The target was UPF0125 protein DRR06_08270, from Pseudomonadota.

Target sequence: MNDTPESNADHKISIEVAYALPDQQKIIQLDVPPGTTAREAVRLSRIVDSFPDIDIDNATMGVFSQVLGSKGLPGPDEYRLLARDRVEIYRPLLVDPKEVRKQRAAKARQARAEKKQGGTT

Starting minibinder sequence: QNEYERAYEEMYRLVVEFAEKRGIKASDVVIEGFLFMGDQSIARFEFKTGEKFFMAKELLIREIAAQ

This is the structural model for those sequences.
């Protein structure tokens, strides 16, 4: 009775949702209504069924390799997708500052050692 | 030479090498962009055959080595 499956149902946009891990990738193509936000598209894609560790509510997301919610860009709840947009979900950064400093220091020590050996030979 | 340009060139070489190992010429690769965020380096590219990729640097390296 209230269902009119006409013009608006036929006006969907095609978008993608992508996620990358060190050992795999996934790109999901889906059609969404105009006005769908980036976070809504991620939920609609059901990508968390394949990657349950994604925290959709808090994940960093981007479009065109630009992080949503940074540098004056709308956040994932405000950015309305355009046709052929790809929502990119980025892995969480380490949240323990001590671990991040330890890992960065170890990498810096290894990189300096390798450069010194290469530079002197 | 700045670190951004070196990171870009490294990712470009990895994408091209990955493509060549799969029999795709460099001229048939469309690189849409690279993301550098924290420890993450991610390539967005596709082959002119239509196959699309969103691959971390580590995955590119692993796929190249597997050949």
């Amino acid at each position: 009775m209230n269902d009119t499956p006409e013009s608006n149902a036929d006006h969907k946009i095609s978008i993608e949702v992508a996620y990358a891990l060190p050992d795999q990738q996934k790109i999901i193509q889906l059609d969404v209504p105009p006005g769908t936000t980036a976070r809504e598209a991620v939920r609609l894609s059901r990508i968390v069924d394949s990657f349950p560790d994604i925290d959709i509510d808090n994940a960093t997301m981007g479009v065109f390799s630009q992080v949503l919610g940074s540098k004056g860009l709308p956040g994932p709840d405000e950015y309305r997708l355009l046709a052929r947009d790809r929502v990119e979900i980025y892995r969480p950064l380490l949240v323990d500052p001590k671990e991040v400093r330890k890992q960065r220091a170890a990498k810096a020590r290894q990189a300096r050692a390798e450069k010194k050996q290469g530079g002197t030979t | 030479q700045n670190e951004y340009e070196r990171a870009y060139e490294e990712m470009y070489r990895l994408v091209v090498e990955f493509a060549e190992k799969r029999g795709i010429k460099a001229s048939d690769v469309v690189i849409e962009g690279f993301l550098f965020m924290g420890d993450q380096s991610i390539a967005r590219f596709e082959f002119k055959t239509g196959e699309k990729f969103f691959m971390a640097k580590e995955l590119l390296i692993r796929e190249i080595a597997a050949q």

Every structure and binding outcome described here was predicted by computation, not measured.

The first mutant of the binder was Leu35Gly/Arg44Leu/Lys52Leu. Leu35 had rested against target Ser65 and Tyr90, while Arg44 and Lys52 formed salt bridges with target Glu88 and Glu16, respectively. With these changes, the complex was predicted to be far less stable, so the starting design remained the parent. No reliable pose emerged, possibly because both bridges and a nonpolar contact were removed at once.

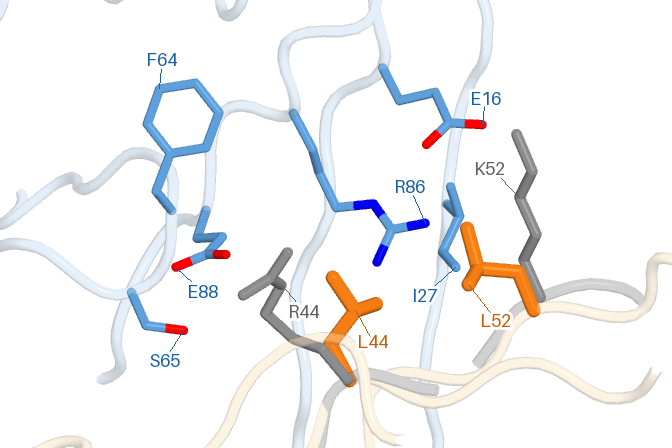
Lys52Leu and Arg44Leu, with old side chains in gray, new ones in orange, and target residues including Glu16, Arg86 and Glu88 in blue. The close-ups each come from a single predicted structure, whose polar contacts are dashed; the text follows the consensus of the predictions, so the two can differ.

Lys52Asn/Glu58Lys/Leu59Glu changed the same lysine and two residues in the binder's second helix. Glu58 had touched target Pro22, and Leu59 lay along target Asp23, Gln24 and Gln25. Predicted binding got much worse. The mutant could not be placed with confidence, and no single change could be blamed.

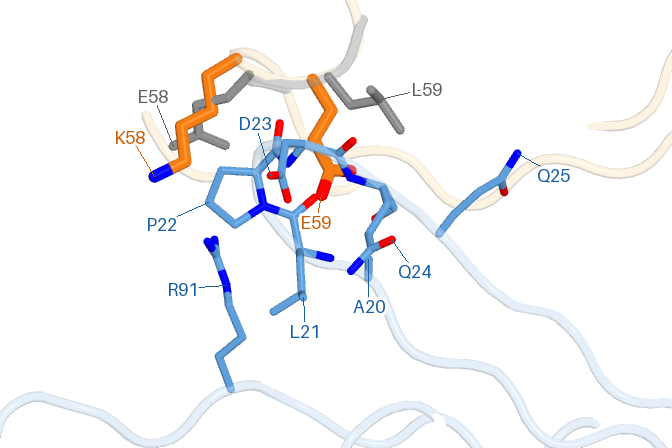
Leu59Glu and Glu58Lys beside target Pro22 through Gln25.

Met55Asn altered a third-strand residue that only grazed target Gln25. It rendered the binder far less potent in the prediction. There was no dependable pose, and so slight a contact did not explain the loss.

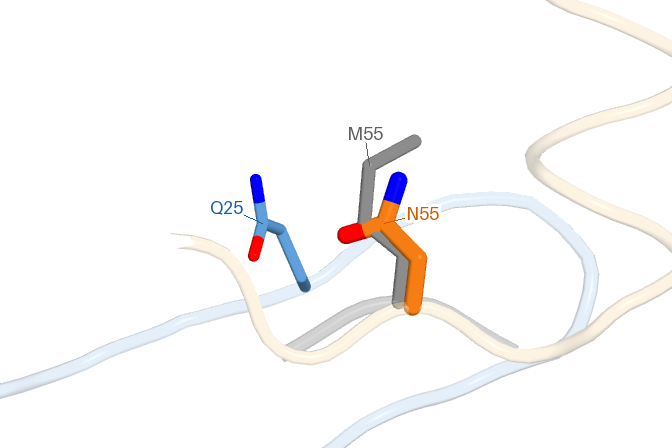
Met55Asn with target Gln25.

Leu35Ile/Lys52Leu/Leu59Met revisited the contacts with target Tyr90, Glu16 and the Asp23 loop, respectively. Computed binding placed it below the parent. Its position on the target was uncertain. Removing the lysine's charge was the sharpest chemical change, though the other two may have contributed.

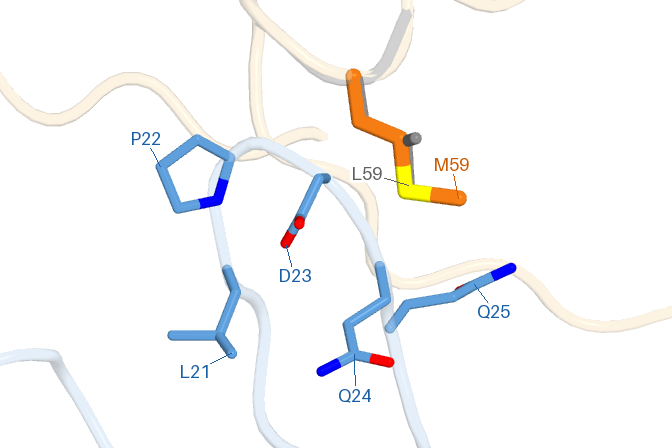
Leu59Met next to target Leu21 through Gln25.

In Gln40Trp/Phe53Lys/Met55His, the binder's loop residue Gln40 had hydrogen-bonded to target Arg91, while Phe53 and Met55 brushed the target near Gln25. The predicted effect was strongly unfavorable. No trustworthy complex was available to distinguish lost hydrogen bonds from a disturbed third strand.

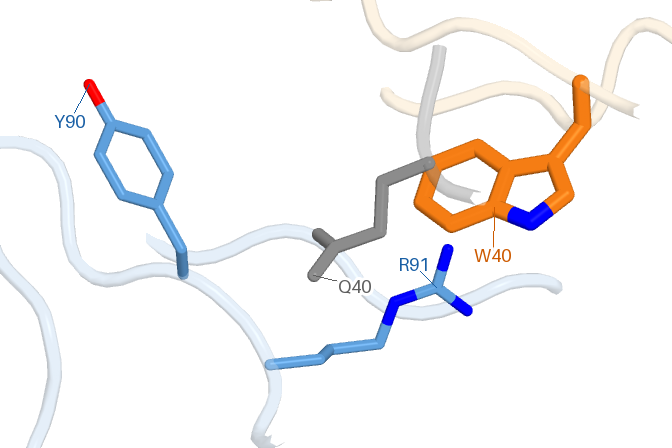
Gln40Trp near target Tyr90 and Arg91.

Met37Arg replaced a loop residue that leaned on target Tyr90. With arginine there, the modelled complex was more stable, and this mutant became the parent. Arg37 kept the Tyr90 contact, reached target Leu93, and hydrogen-bonded to target Thr60 and the Arg91 backbone. Its long stem probably stood in for methionine while its tip supplied new hydrogen-bond donors.

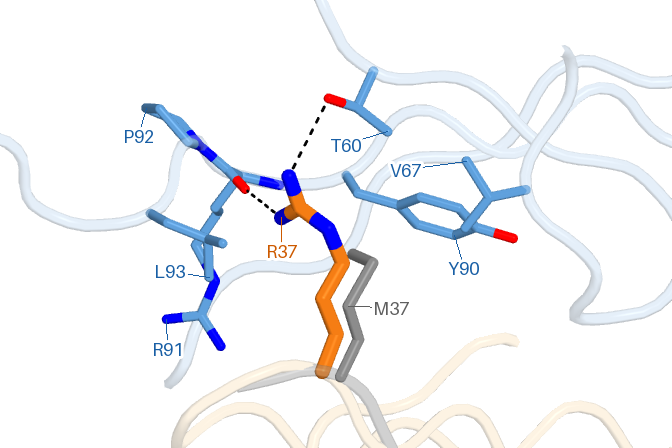
Met37Arg among target Thr60, Tyr90, Arg91 and Leu93.

Next came Arg44Thr/Glu46Asp/Ala56Thr. On the binder's second strand, Arg44 had paired with target Glu88 but sat near the positive target Arg86, and Glu46 had no lasting contact. Ala56, on the third strand, skimmed target Ala20 through Pro22. Predicted binding got better, and all three changes were carried forward. Target Arg86 now hydrogen-bonded to Thr44 and formed a salt bridge with Asp46, while Thr56 settled against target Ala20 through Pro22 and bonded to the Leu21 backbone. Relief of charge repulsion and the added bonds were plausible but inseparable causes.

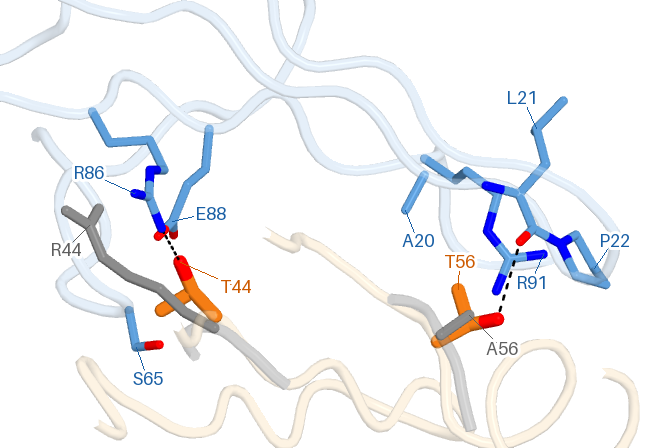
Arg44Thr and Ala56Thr with target Ala20, Leu21, Arg86 and Glu88.

Lys52Leu, this time alone, replaced a third-strand lysine that paired with target Glu16 but also lay near target Arg86. It left the binder far less potent by prediction. No convincing pose remained, suggesting that the salt bridge was worth more than any repulsion from Arg86 cost.

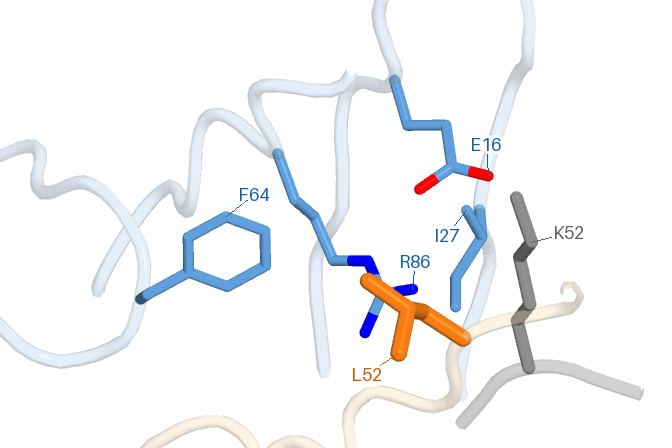
Lys52Leu near target Glu16 and Arg86.

Leu59Met was also tried alone. The leucine had fitted against target Asp23, Gln24 and Gln25, with a main-chain hydrogen bond to target Pro22. The calculation put this mutant far below the parent. Methionine still met Asp23 and Gln24 but lost the Gln25 contact and the hydrogen bond, so leucine's branched shape may have been needed to seat the helix.

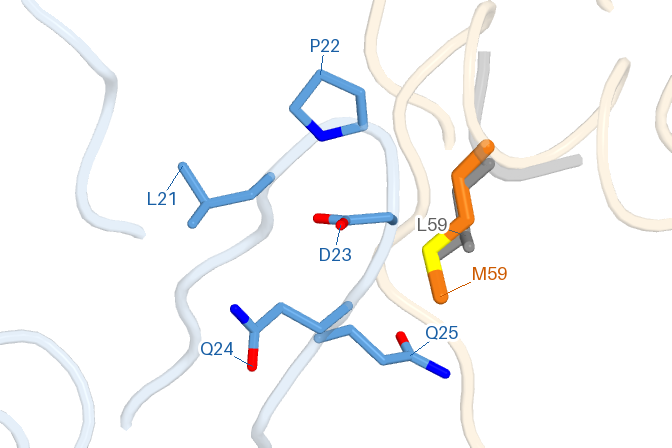
Leu59Met against target Pro22, Asp23, Gln24 and Gln25.

Val16Ile lay in the binder's first helix, with no persistent target contact. Its computed effect on binding was favorable, and it was kept. Ile16 likewise stayed off the interface, although binder Thr44 switched its hydrogen bond from target Arg86 to Glu88. Direct contacts did not explain the gain; better packing within the binder was one possibility.

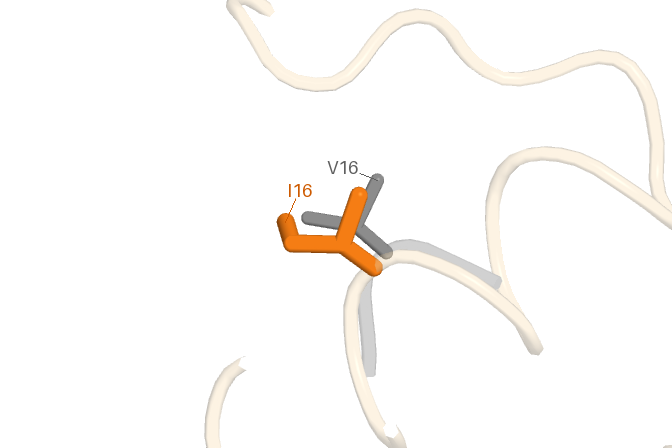
Val16Ile, with no target residue close enough to be drawn.

Glu58Lys/Leu59Met/Arg62Pro changed three second-helix residues that together covered target Pro22 through Gln25, with Arg62 against Asp23. The resulting complex was expected to be far less stable. Its geometry was unresolved. Leu59Met had already been costly alone, and the charge reversal or a helix-breaking proline could have added to that.

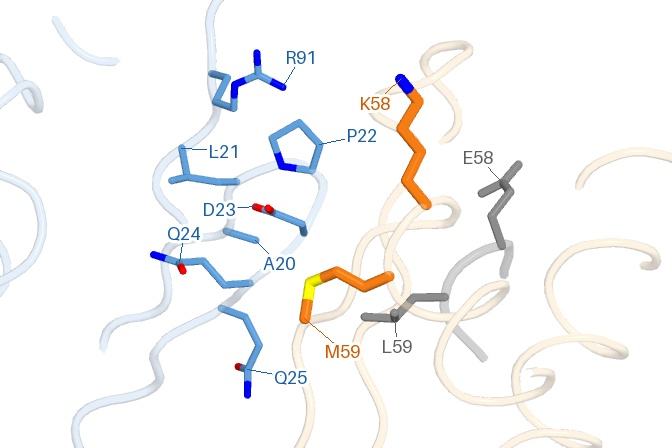
Leu59Met and Glu58Lys with target Pro22 through Gln25 and Arg91.

In Tyr8Lys/Ile24Val/Ile42Leu, neither Tyr8 in the first helix nor Ile24 in a loop had steadily touched the target, and second-strand Ile42 just reached target Tyr90. Modelled binding improved, making this the new parent. Leu42 only brushed target Ala20 and Tyr90. Elsewhere, binder Gln40 gained packing and a backbone hydrogen bond at target Leu94, Thr44 regained its bond to target Arg86, and Arg37 let go of target Thr60 and Tyr90. The benefit seemed indirect and could not be assigned to one change.

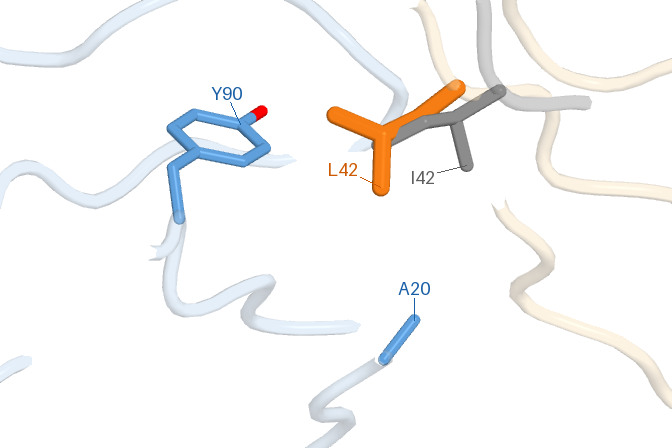
Ile42Leu with target Ala20 and Tyr90.

Glu32Leu/Arg37Tyr/Lys52Tyr followed. First-strand Glu32 had lain against target Phe64, Arg37 engaged target Arg91 and Leu93, and Lys52 paired with target Glu16. The changes rendered the binder much less potent in the model. No credible pose was found. Losing the Glu16 bridge might have sufficed, given the result for Lys52Leu.

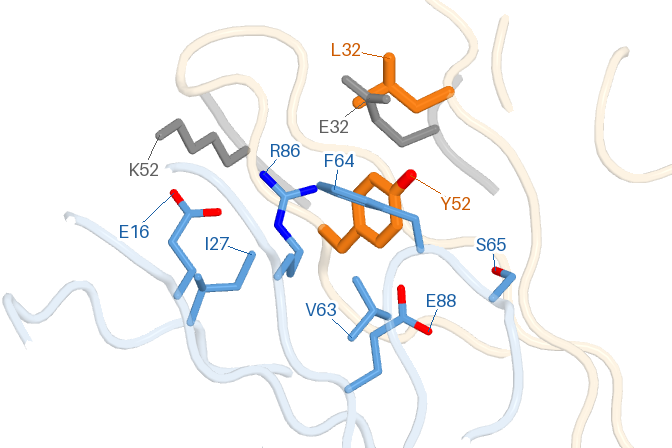
Lys52Tyr and Glu32Leu near target Glu16, Phe64 and Arg86.

Phe53Tyr/Phe54Met/Thr56Ile fell entirely on the third strand. Phe53 had been peripheral, but Phe54 spanned target Ala18, Tyr19, Ala20, Ile27, Glu88 and Tyr90, and Thr56 bonded to the backbone of target Leu21. Predicted binding ranked far below the parent's. Without a reliable pose, the loss of the Phe54 ring and the Thr56 hydroxyl was only a likely explanation.

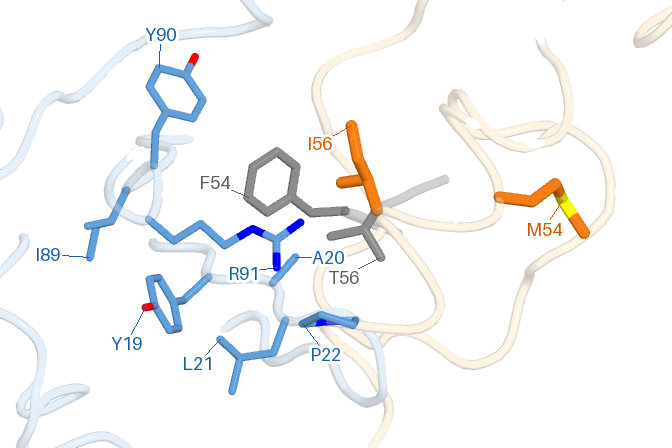
Phe54Met and Thr56Ile beside target Tyr19, Ala20, Leu21 and Tyr90.

Gly33Leu/Leu42Trp/Phe54Ile replaced the same phenylalanine and two residues in light contact, Gly33 by target Phe64 and Ser65, and Leu42 by target Ala20 and Tyr90. The prediction was highly unfavorable. The binder had no well-defined placement. Isoleucine may have covered too little of the ring's site, or the two bulkier residues may have crowded the interface.

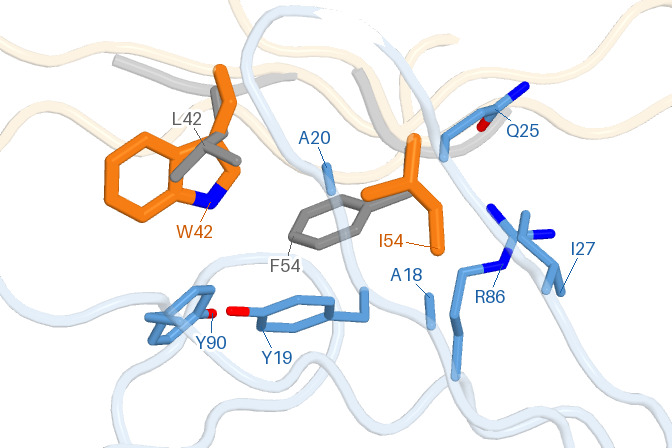
Phe54Ile and Leu42Trp among target Ala18, Ala20, Ile27 and Tyr90.

Arg37Leu/Asp46Glu/Thr56Pro altered the polar partners of the target's Arg91 backbone, Arg86 side chain and Leu21 backbone, respectively. With these changes, the computed complex was much less stable. Leu37 touched target Tyr90 and Pro56 touched target Ala20, but neither could donate the former hydrogen bond, and Glu46 held no steady contact. Binder Phe34 also lost its backbone bond to target Ser65, and Gln40 shifted from target Leu94 to Arg91. The combined polar losses probably outweighed the remaining packing.

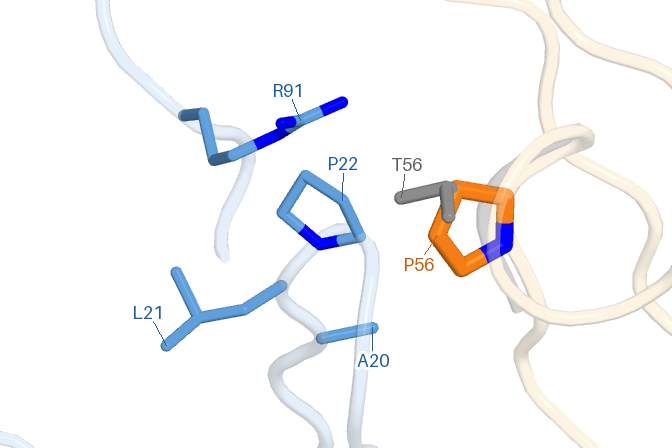
Thr56Pro with target Ala20, Leu21 and Pro22.

Leu35Met changed a first-strand residue resting on target Tyr90. Predicted binding stayed about where it was, and the parent was retained. Met35 additionally reached target Ser65 and Val67, and binder Arg37 returned to target Thr60 and Tyr90, but Gln40 traded target Leu93 and Leu94 for a bond to the Pro92 backbone. Gains and losses may have cancelled.

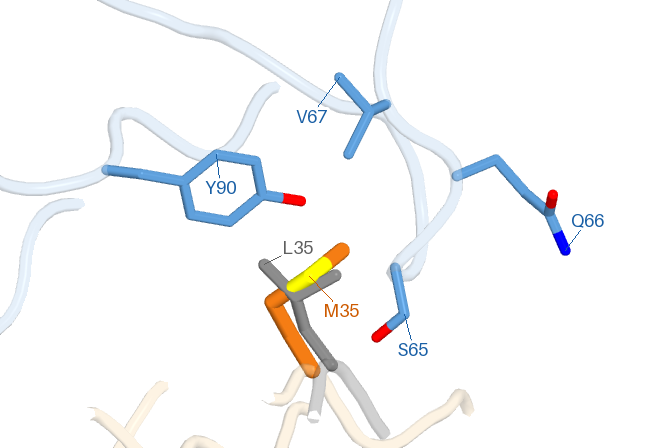
Leu35Met near target Ser65, Val67 and Tyr90.

The best design overall carried Tyr8Lys/Val16Ile/Ile24Val/Met37Arg/Ile42Leu/Arg44Thr/Glu46Asp/Ala56Thr. It was predicted to bind far better than the start, with a confidently modelled interface.

Final sequence: QNEYERAKEEMYRLVIEFAEKRGVKASDVVIEGFLFRGDQSLATFDFKTGEKFFMTKELLIREIAAQ

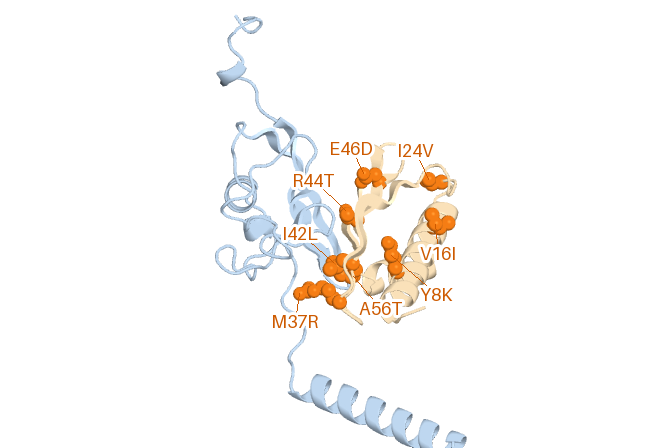
The final complex, with the target in pale blue, the binder in pale orange, and side chains that differ from the start as orange spheres.

Taken together, the predictions favored a binder that kept a positive Lys52 opposite target Glu16, a branched Leu59 along target Pro22 through Gln25, and Met55 beside target Gln25. A single change at each was very costly. They also preferred arginine to methionine at binder position 37, where it could bond to the backbone of target Arg91, and accepted either leucine or methionine at position 35 against target Tyr90.

On the less direct evidence of combined changes, they favored an aromatic Phe54 over target Ala18 through Ala20 and Ile27, a small polar Thr44 and an acidic Asp46 around target Arg86, and hydrogen-bonding Gln40 and Thr56 facing the target's backbone. Away from the interface, they preferred isoleucine to valine at binder position 16. They argued against trading the polar anchors for hydrophobic side chains, and against assuming that a similar residue, such as methionine for Leu59, would fit equally well.